The starting design is a 65-residue helical minibinder directed against a DUF3299 domain-containing protein from Gammaproteobacteria.

Target sequence: MKLFSLCFALCFSALSFAQAPKEIFWEDLIPQGHVQISNQDAASHDGADQNWVQPDLDAPVVTALDGQSVSLPGFVVPLEGDSEVITEFLLVPYFGACIHVPPPPPNQIVHVKIKNGVPIESLYDAITVTGIIKVETWSGELAQTGYTMQAVGVAPFEL

Starting design: QLEEAEEKMREKLEEAGMDADEVFEILEENGNGELLEYLVFLYMRYKNKKRFIKILKIIIERLKQ

The binder meets the target through its third and fourth helices and the loop between them. On helix 3, Y38, F41 and L42 gather around target I99, while R45 reaches target D49 and W52. The loop, from Y46 to N48, lies against target E141. Helix 4 follows the target stretch from P78 to V85 and also contacts target I120.

All structures and binding changes described here are computational predictions, and none has been checked by measurement. Each design is compared with the parent sequence, meaning the best one so far, and mutations always refer to the binder.

## Design 1: I58M

With I58M, computed binding goes down sharply. On helix 4, I58 packs against target G81, S83, E84 and V85. Methionine keeps G81 but trades the rest for D82 and I120, and binder Y38 loses contact with target L123. A branched side chain probably fits this surface better than a long, flexible one.

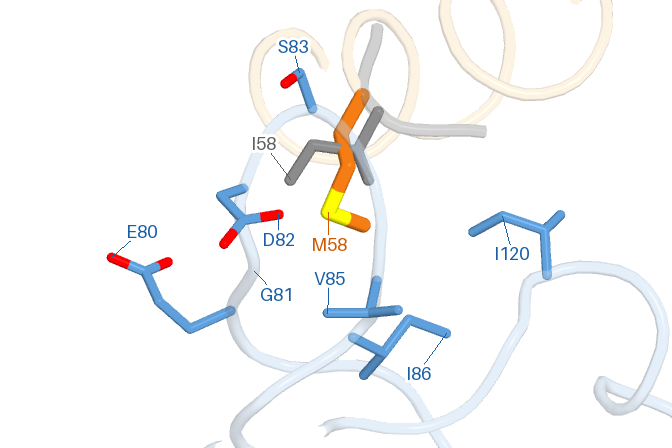
I58M near target G81, D82, S83, V85 and I120, with the old side chain gray, the new one orange and target residues blue. In every panel, a dashed line is a polar contact in that particular model; the description keeps to bonds found in a majority of the models.

## Design 2: R62Y

R62Y leaves computed binding essentially unchanged. Near the end of helix 4, R62 packs on target E84 and I120 and forms a salt bridge with E121. Tyrosine packs on all of these, while binder E34 and Q65 gain packing on target Y124 and E84, respectively. The salt bridge appears replaceable, but the mutation is not kept.

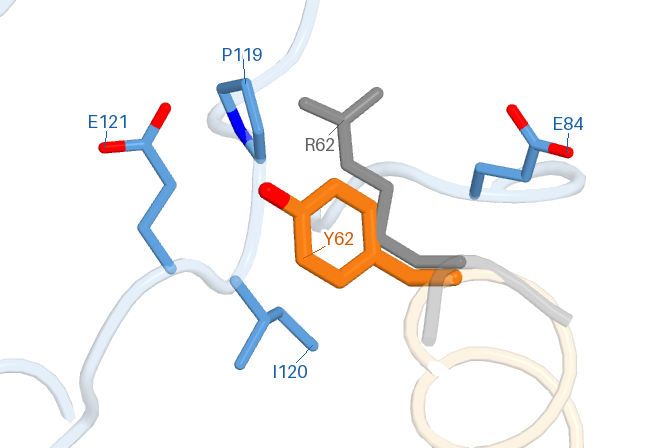
R62Y beside target E84, I120 and E121.

## Design 3: F41K

F41K is expected to be a much weaker binder. The helix 3 phenylalanine rests on target I99 and H100; lysine touches and hydrogen-bonds to H100 but leaves I99. Binder K54 gains a hydrogen bond to the target G81 backbone and binder I58 reaches target D82, while binder Q65 loses its bond to target E84. The new contacts apparently cannot replace aromatic packing on I99.

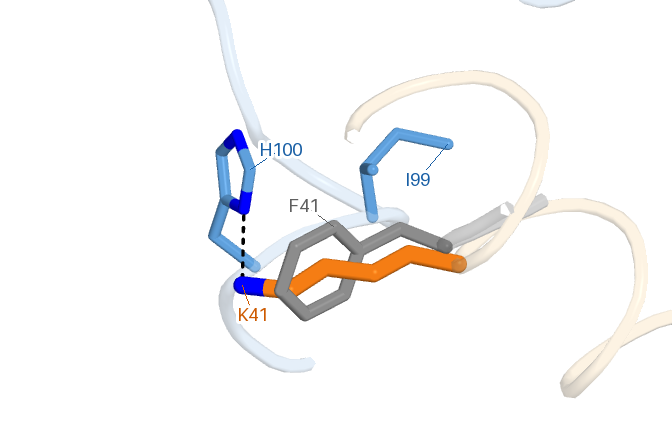
F41K beside target I99 and H100.

## Design 4: E61P

Computed binding goes down with E61P. E61 only grazes target S83, and proline makes no lasting contact. Because proline lacks a backbone amide hydrogen, it may distort the end of helix 4, which would fit the loss of the hydrogen bond between binder Q65 and target E84.

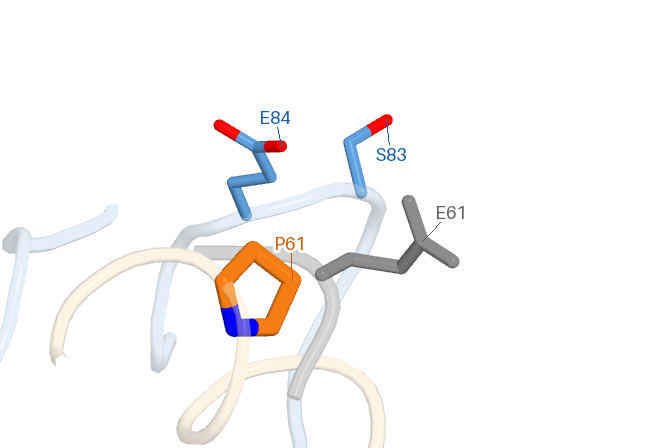
E61P near target S83 and E84.

## Design 5: I58A

I58A brings a large drop in computed binding, and the complex cannot be modelled reliably. Alanine is probably too small to cover target G81, S83, E84 and V85 as isoleucine does. Together with I58M, this suggests that both size and shape matter here.

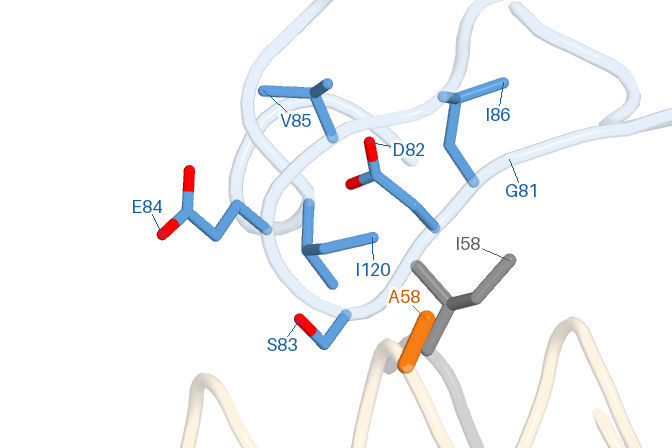
I58A near target G81, S83, E84 and V85.

## Design 6: R45Y

The R45Y design is expected to be a far weaker binder, with no dependable placement on the target. In the parent sequence, R45 on helix 3 forms a salt bridge with target D49, packs on W52 and hydrogen-bonds to the I99 backbone. Tyrosine offers a flat surface but probably cannot reproduce the polar interactions of the guanidinium group.

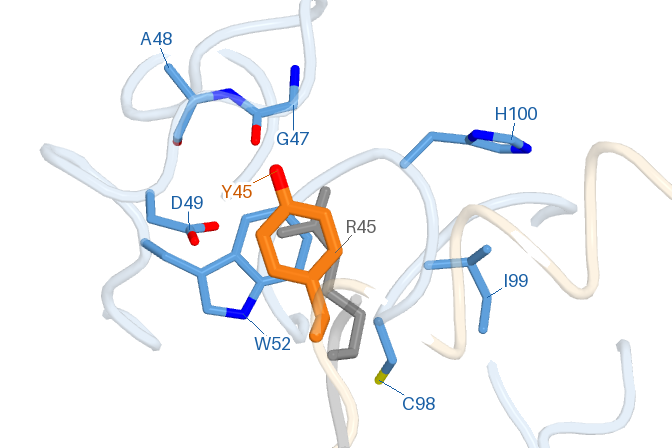
R45Y laid onto the parent's pose, near target D49, W52 and I99.

## Design 7: R51E

Computed binding falls steeply with R51E. R51, on helix 4, forms a salt bridge with target E80. The variant's position on the target is uncertain, but exchanging an attractive charge pair for a repulsive one is a likely cause.

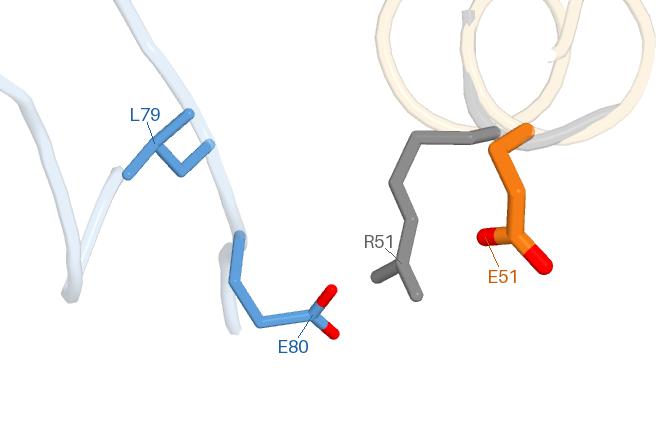
R51E laid onto the parent's pose, beside target L79 and E80.

## Design 8: I55N

I55N lowers computed binding greatly and yields no trustworthy complex. I55 packs from helix 4 onto the target strand at P78, L79 and E80. Asparagine would bring a polar amide into a largely nonpolar contact, probably giving up water without finding good replacement partners.

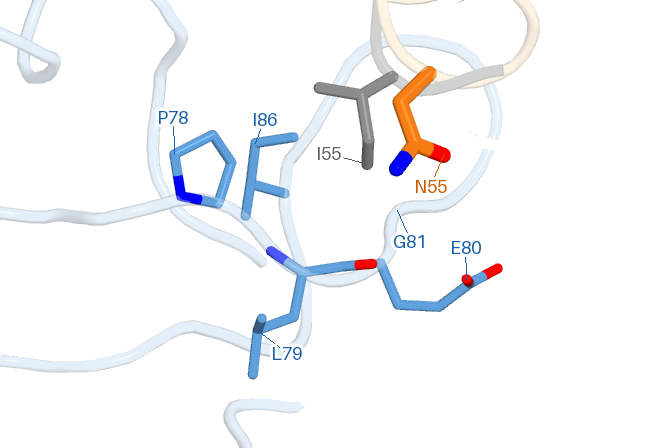
I55N laid onto the parent's pose, near target P78, L79 and E80.

## Design 9: Y38W

With Y38W, computed binding goes up. On helix 3, Y38 hydrogen-bonds to the target V76 backbone and packs on F95, I99 and L123. Tryptophan gives up that bond, keeps the packing and extends it to target P78 and Y124. Elsewhere, binder R51 gains a hydrogen bond to the target L79 backbone, and binder I58 reaches target D82. The larger ring probably fills this hydrophobic patch more completely. Y38W is carried forward in the parent sequence.

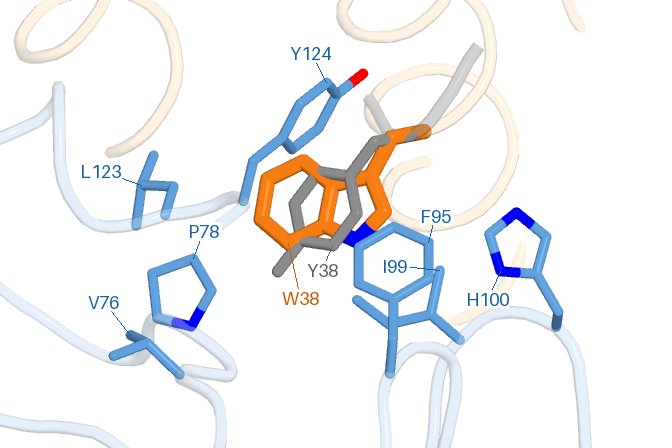
Y38W among target V76, P78, F95, I99, L123 and Y124.

## Design 10: I55R

I55R is expected to be a much weaker binder, and how it would dock is unclear. In the current parent sequence, I55 packs on target P78 and L79. Arginine is long and charged, and the nearby target E80 does not rescue it. As with asparagine, losing a compact hydrophobic contact is the likely problem.

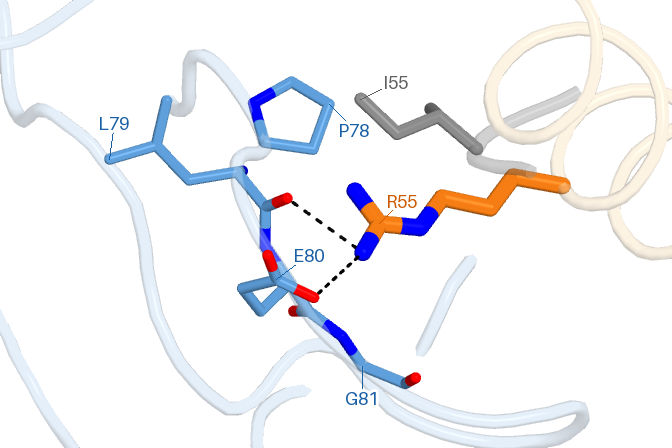
I55R near target P78, L79 and E80.

## Design 11: I59V

Computed binding holds about steady with I59V. I59, on helix 4, now packs against the target helix at I120 and L123, whereas the shorter valine touches only I120. Keeping a branched hydrophobic group against I120 seems sufficient. The parent sequence retains isoleucine.

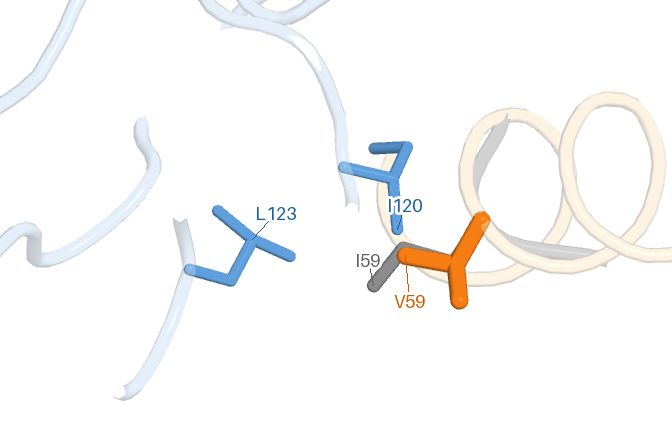
I59V beside target I120 and L123.

## Design 12: R45E

R45E sends computed binding far down and leaves the binding mode unresolved. In this parent sequence, R45 packs on target W52 and I99 and hydrogen-bonds to the I99 backbone. Glutamate cannot donate that bond and would place a negative charge near target D49; both may contribute.

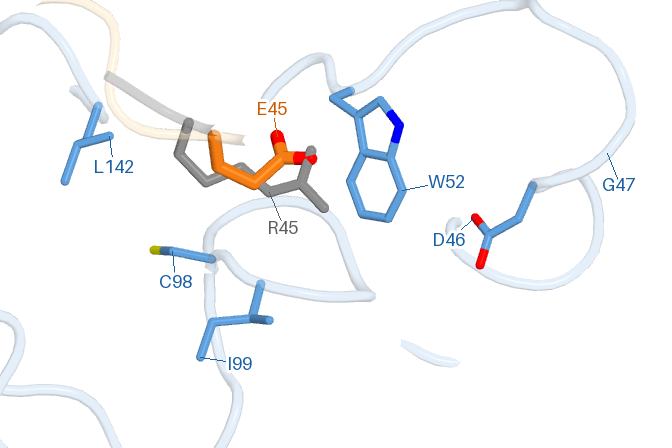
R45E near target G47, W52 and I99.

## Design 13: L2I

L2I makes no appreciable difference to computed binding. Neither side chain at this helix 1 position has a sustained contact with the target. The hydrogen bond from binder R51 to the target L79 backbone disappears, suggesting that it matters little. The mutation is not kept.

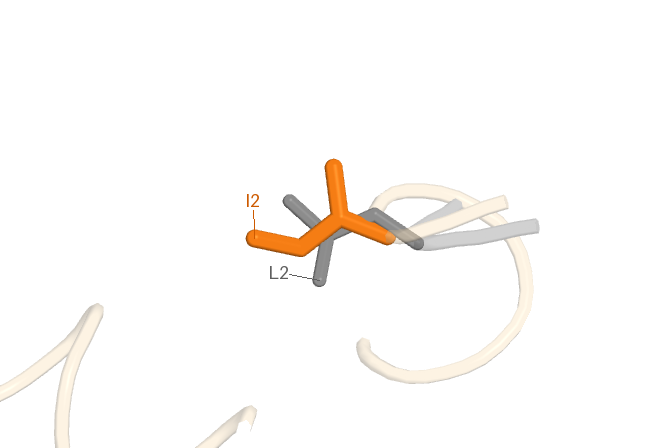
L2I, with no target residue close enough to be drawn.

## Design 14: L42R

The L42R design is expected to be a far weaker binder and has no reliable modelled complex. L42 sits on helix 3 against target P78 and I99. Arginine would push a longer, charged side chain between these nonpolar residues, which probably disrupts their packing with the binder.

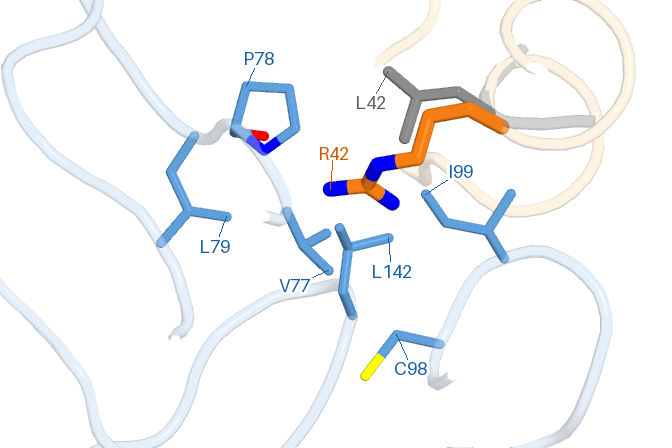
L42R laid onto the parent's pose, near target P78 and I99.

## Design 15: E34D

Computed binding goes up with E34D. In the parent sequence, E34 on helix 3 packs on target Y124. The shorter aspartate keeps the charge but has no persistent target contact, and binder R51 loses its hydrogen bond to the target L79 backbone. These contact changes do not explain the gain. E34D joins Y38W in the parent sequence.

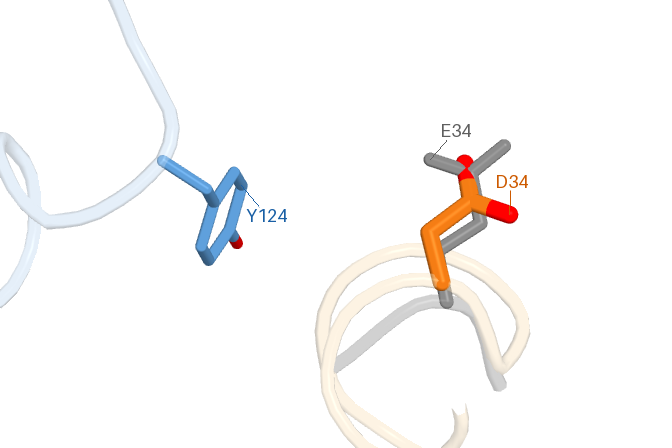
E34D near target Y124.

## Design 16: R45K

With R45K, computed binding goes down sharply, and the binder cannot be placed with confidence. In the updated parent sequence, R45 forms a salt bridge with target D49, packs on W52 and I99, and hydrogen-bonds to the I99 backbone. Lysine preserves the positive charge, so arginine's reach and flat, hydrogen-bonding tip probably matter too.

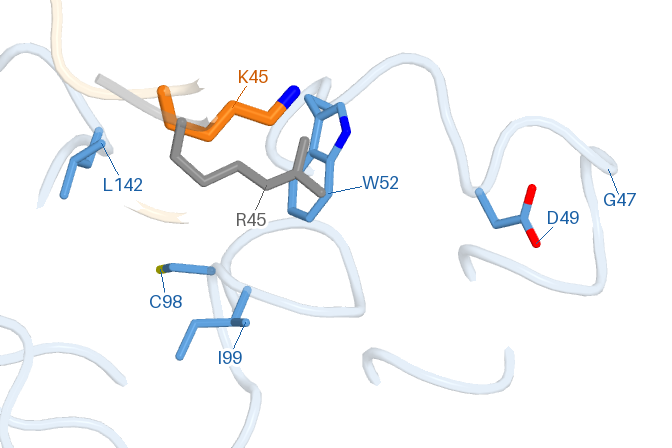
R45K near target D49, W52 and I99.

## Design 17: I59K

I59K is expected to be a much weaker binder, with an uncertain orientation on the target. Lysine would set a charge against target I120 and L123, where isoleucine packs. Since valine is tolerated, the position appears to depend more on hydrophobic character than on exact size.

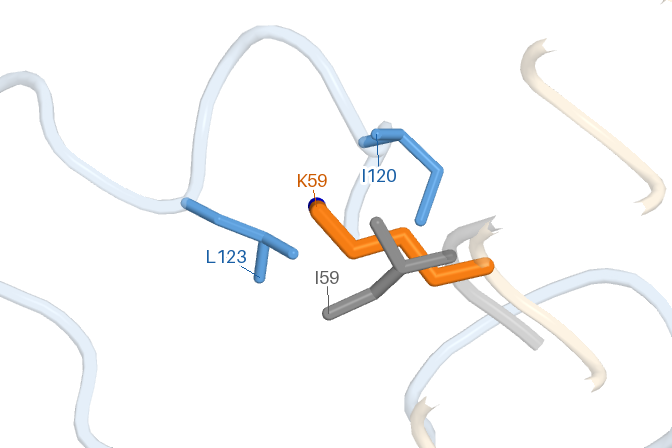
I59K laid onto the parent's pose, beside target I120 and L123.

## Design 18: Y46G

Y46G causes a large fall in computed binding, and no convincing complex emerges. From the loop between helices 3 and 4, Y46 hydrogen-bonds to the target P78 backbone and packs on E141 and L142. Glycine removes the side chain responsible and may also loosen the loop, where binder K47 and N48 make backbone hydrogen bonds to target E141.

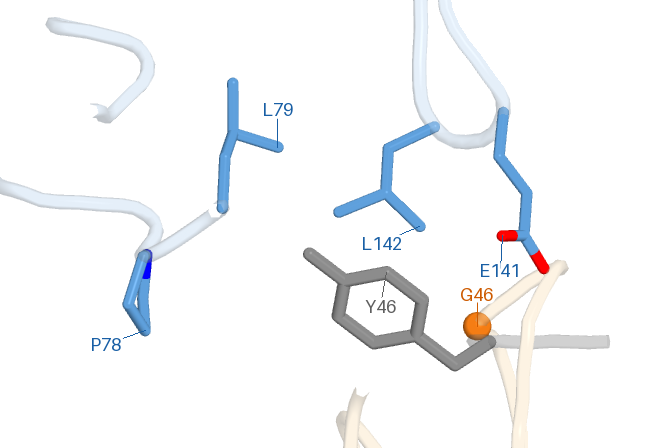
Y46G laid onto the parent's pose, near target P78, E141 and L142.

## Design 19: R45A

Computed binding drops steeply with R45A, and the docking is unreliable. Alanine has neither the length nor the polar groups to engage target D49, W52 and I99 as arginine does. Along with the tyrosine, glutamate and lysine results, this points to a site that needs arginine's combination of shape, charge and hydrogen bonding.

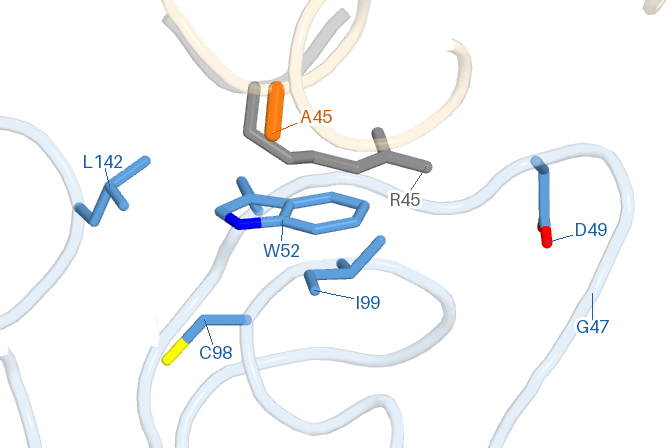
R45A near target D49, W52 and I99.

## The final design and the target's preferences

The best design carries E34D+Y38W. It is expected to be a much stronger binder than the starting design, and its interface is predicted with confidence.

Final design: QLEEAEEKMREKLEEAGMDADEVFEILEENGNGDLLEWLVFLYMRYKNKKRFIKILKIIIERLKQ

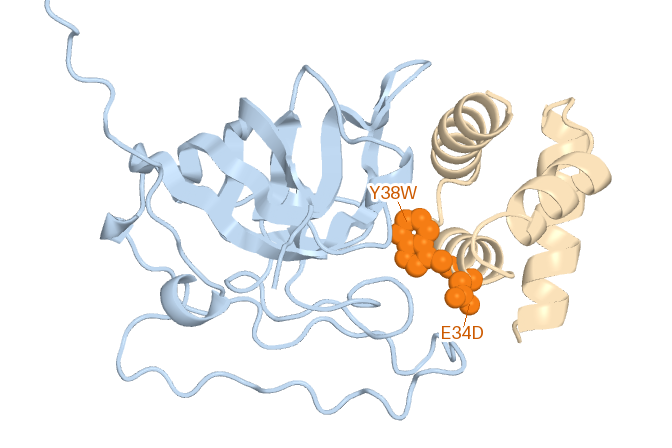
The whole final complex, with the target pale blue, the binder pale orange and the side chains that differ from the start as orange spheres.

The predictions favor hydrophobic coverage of the target patch formed by P78, F95, I99 and L123. Tryptophan suits binder position 38 better than tyrosine, even without the backbone hydrogen bond. Next to it, the binder does best with aromatic F41 on target I99 and H100, and aliphatic L42 on target P78. On helix 4, branched hydrophobic side chains are preferred: I55 on target P78 and L79, I58 along target G81 to I86, and isoleucine or valine at position 59 against target I120.

The favored polar anchors are binder R45 at target D49, W52 and I99, binder R51 opposite target E80, and binder Y46 between the target P78 backbone and E141 and L142. Binder position 62 accepts arginine or tyrosine, and position 2 leucine or isoleucine. Aspartate is preferred to glutamate at position 34, for reasons the contacts do not reveal.

The predictions argue against polar or charged side chains at binder positions 41, 42, 55 and 59, methionine or alanine at 58, a negative charge at 51, glycine at 46 and proline at 61. Every tested replacement of binder R45, even lysine, greatly lowers computed binding.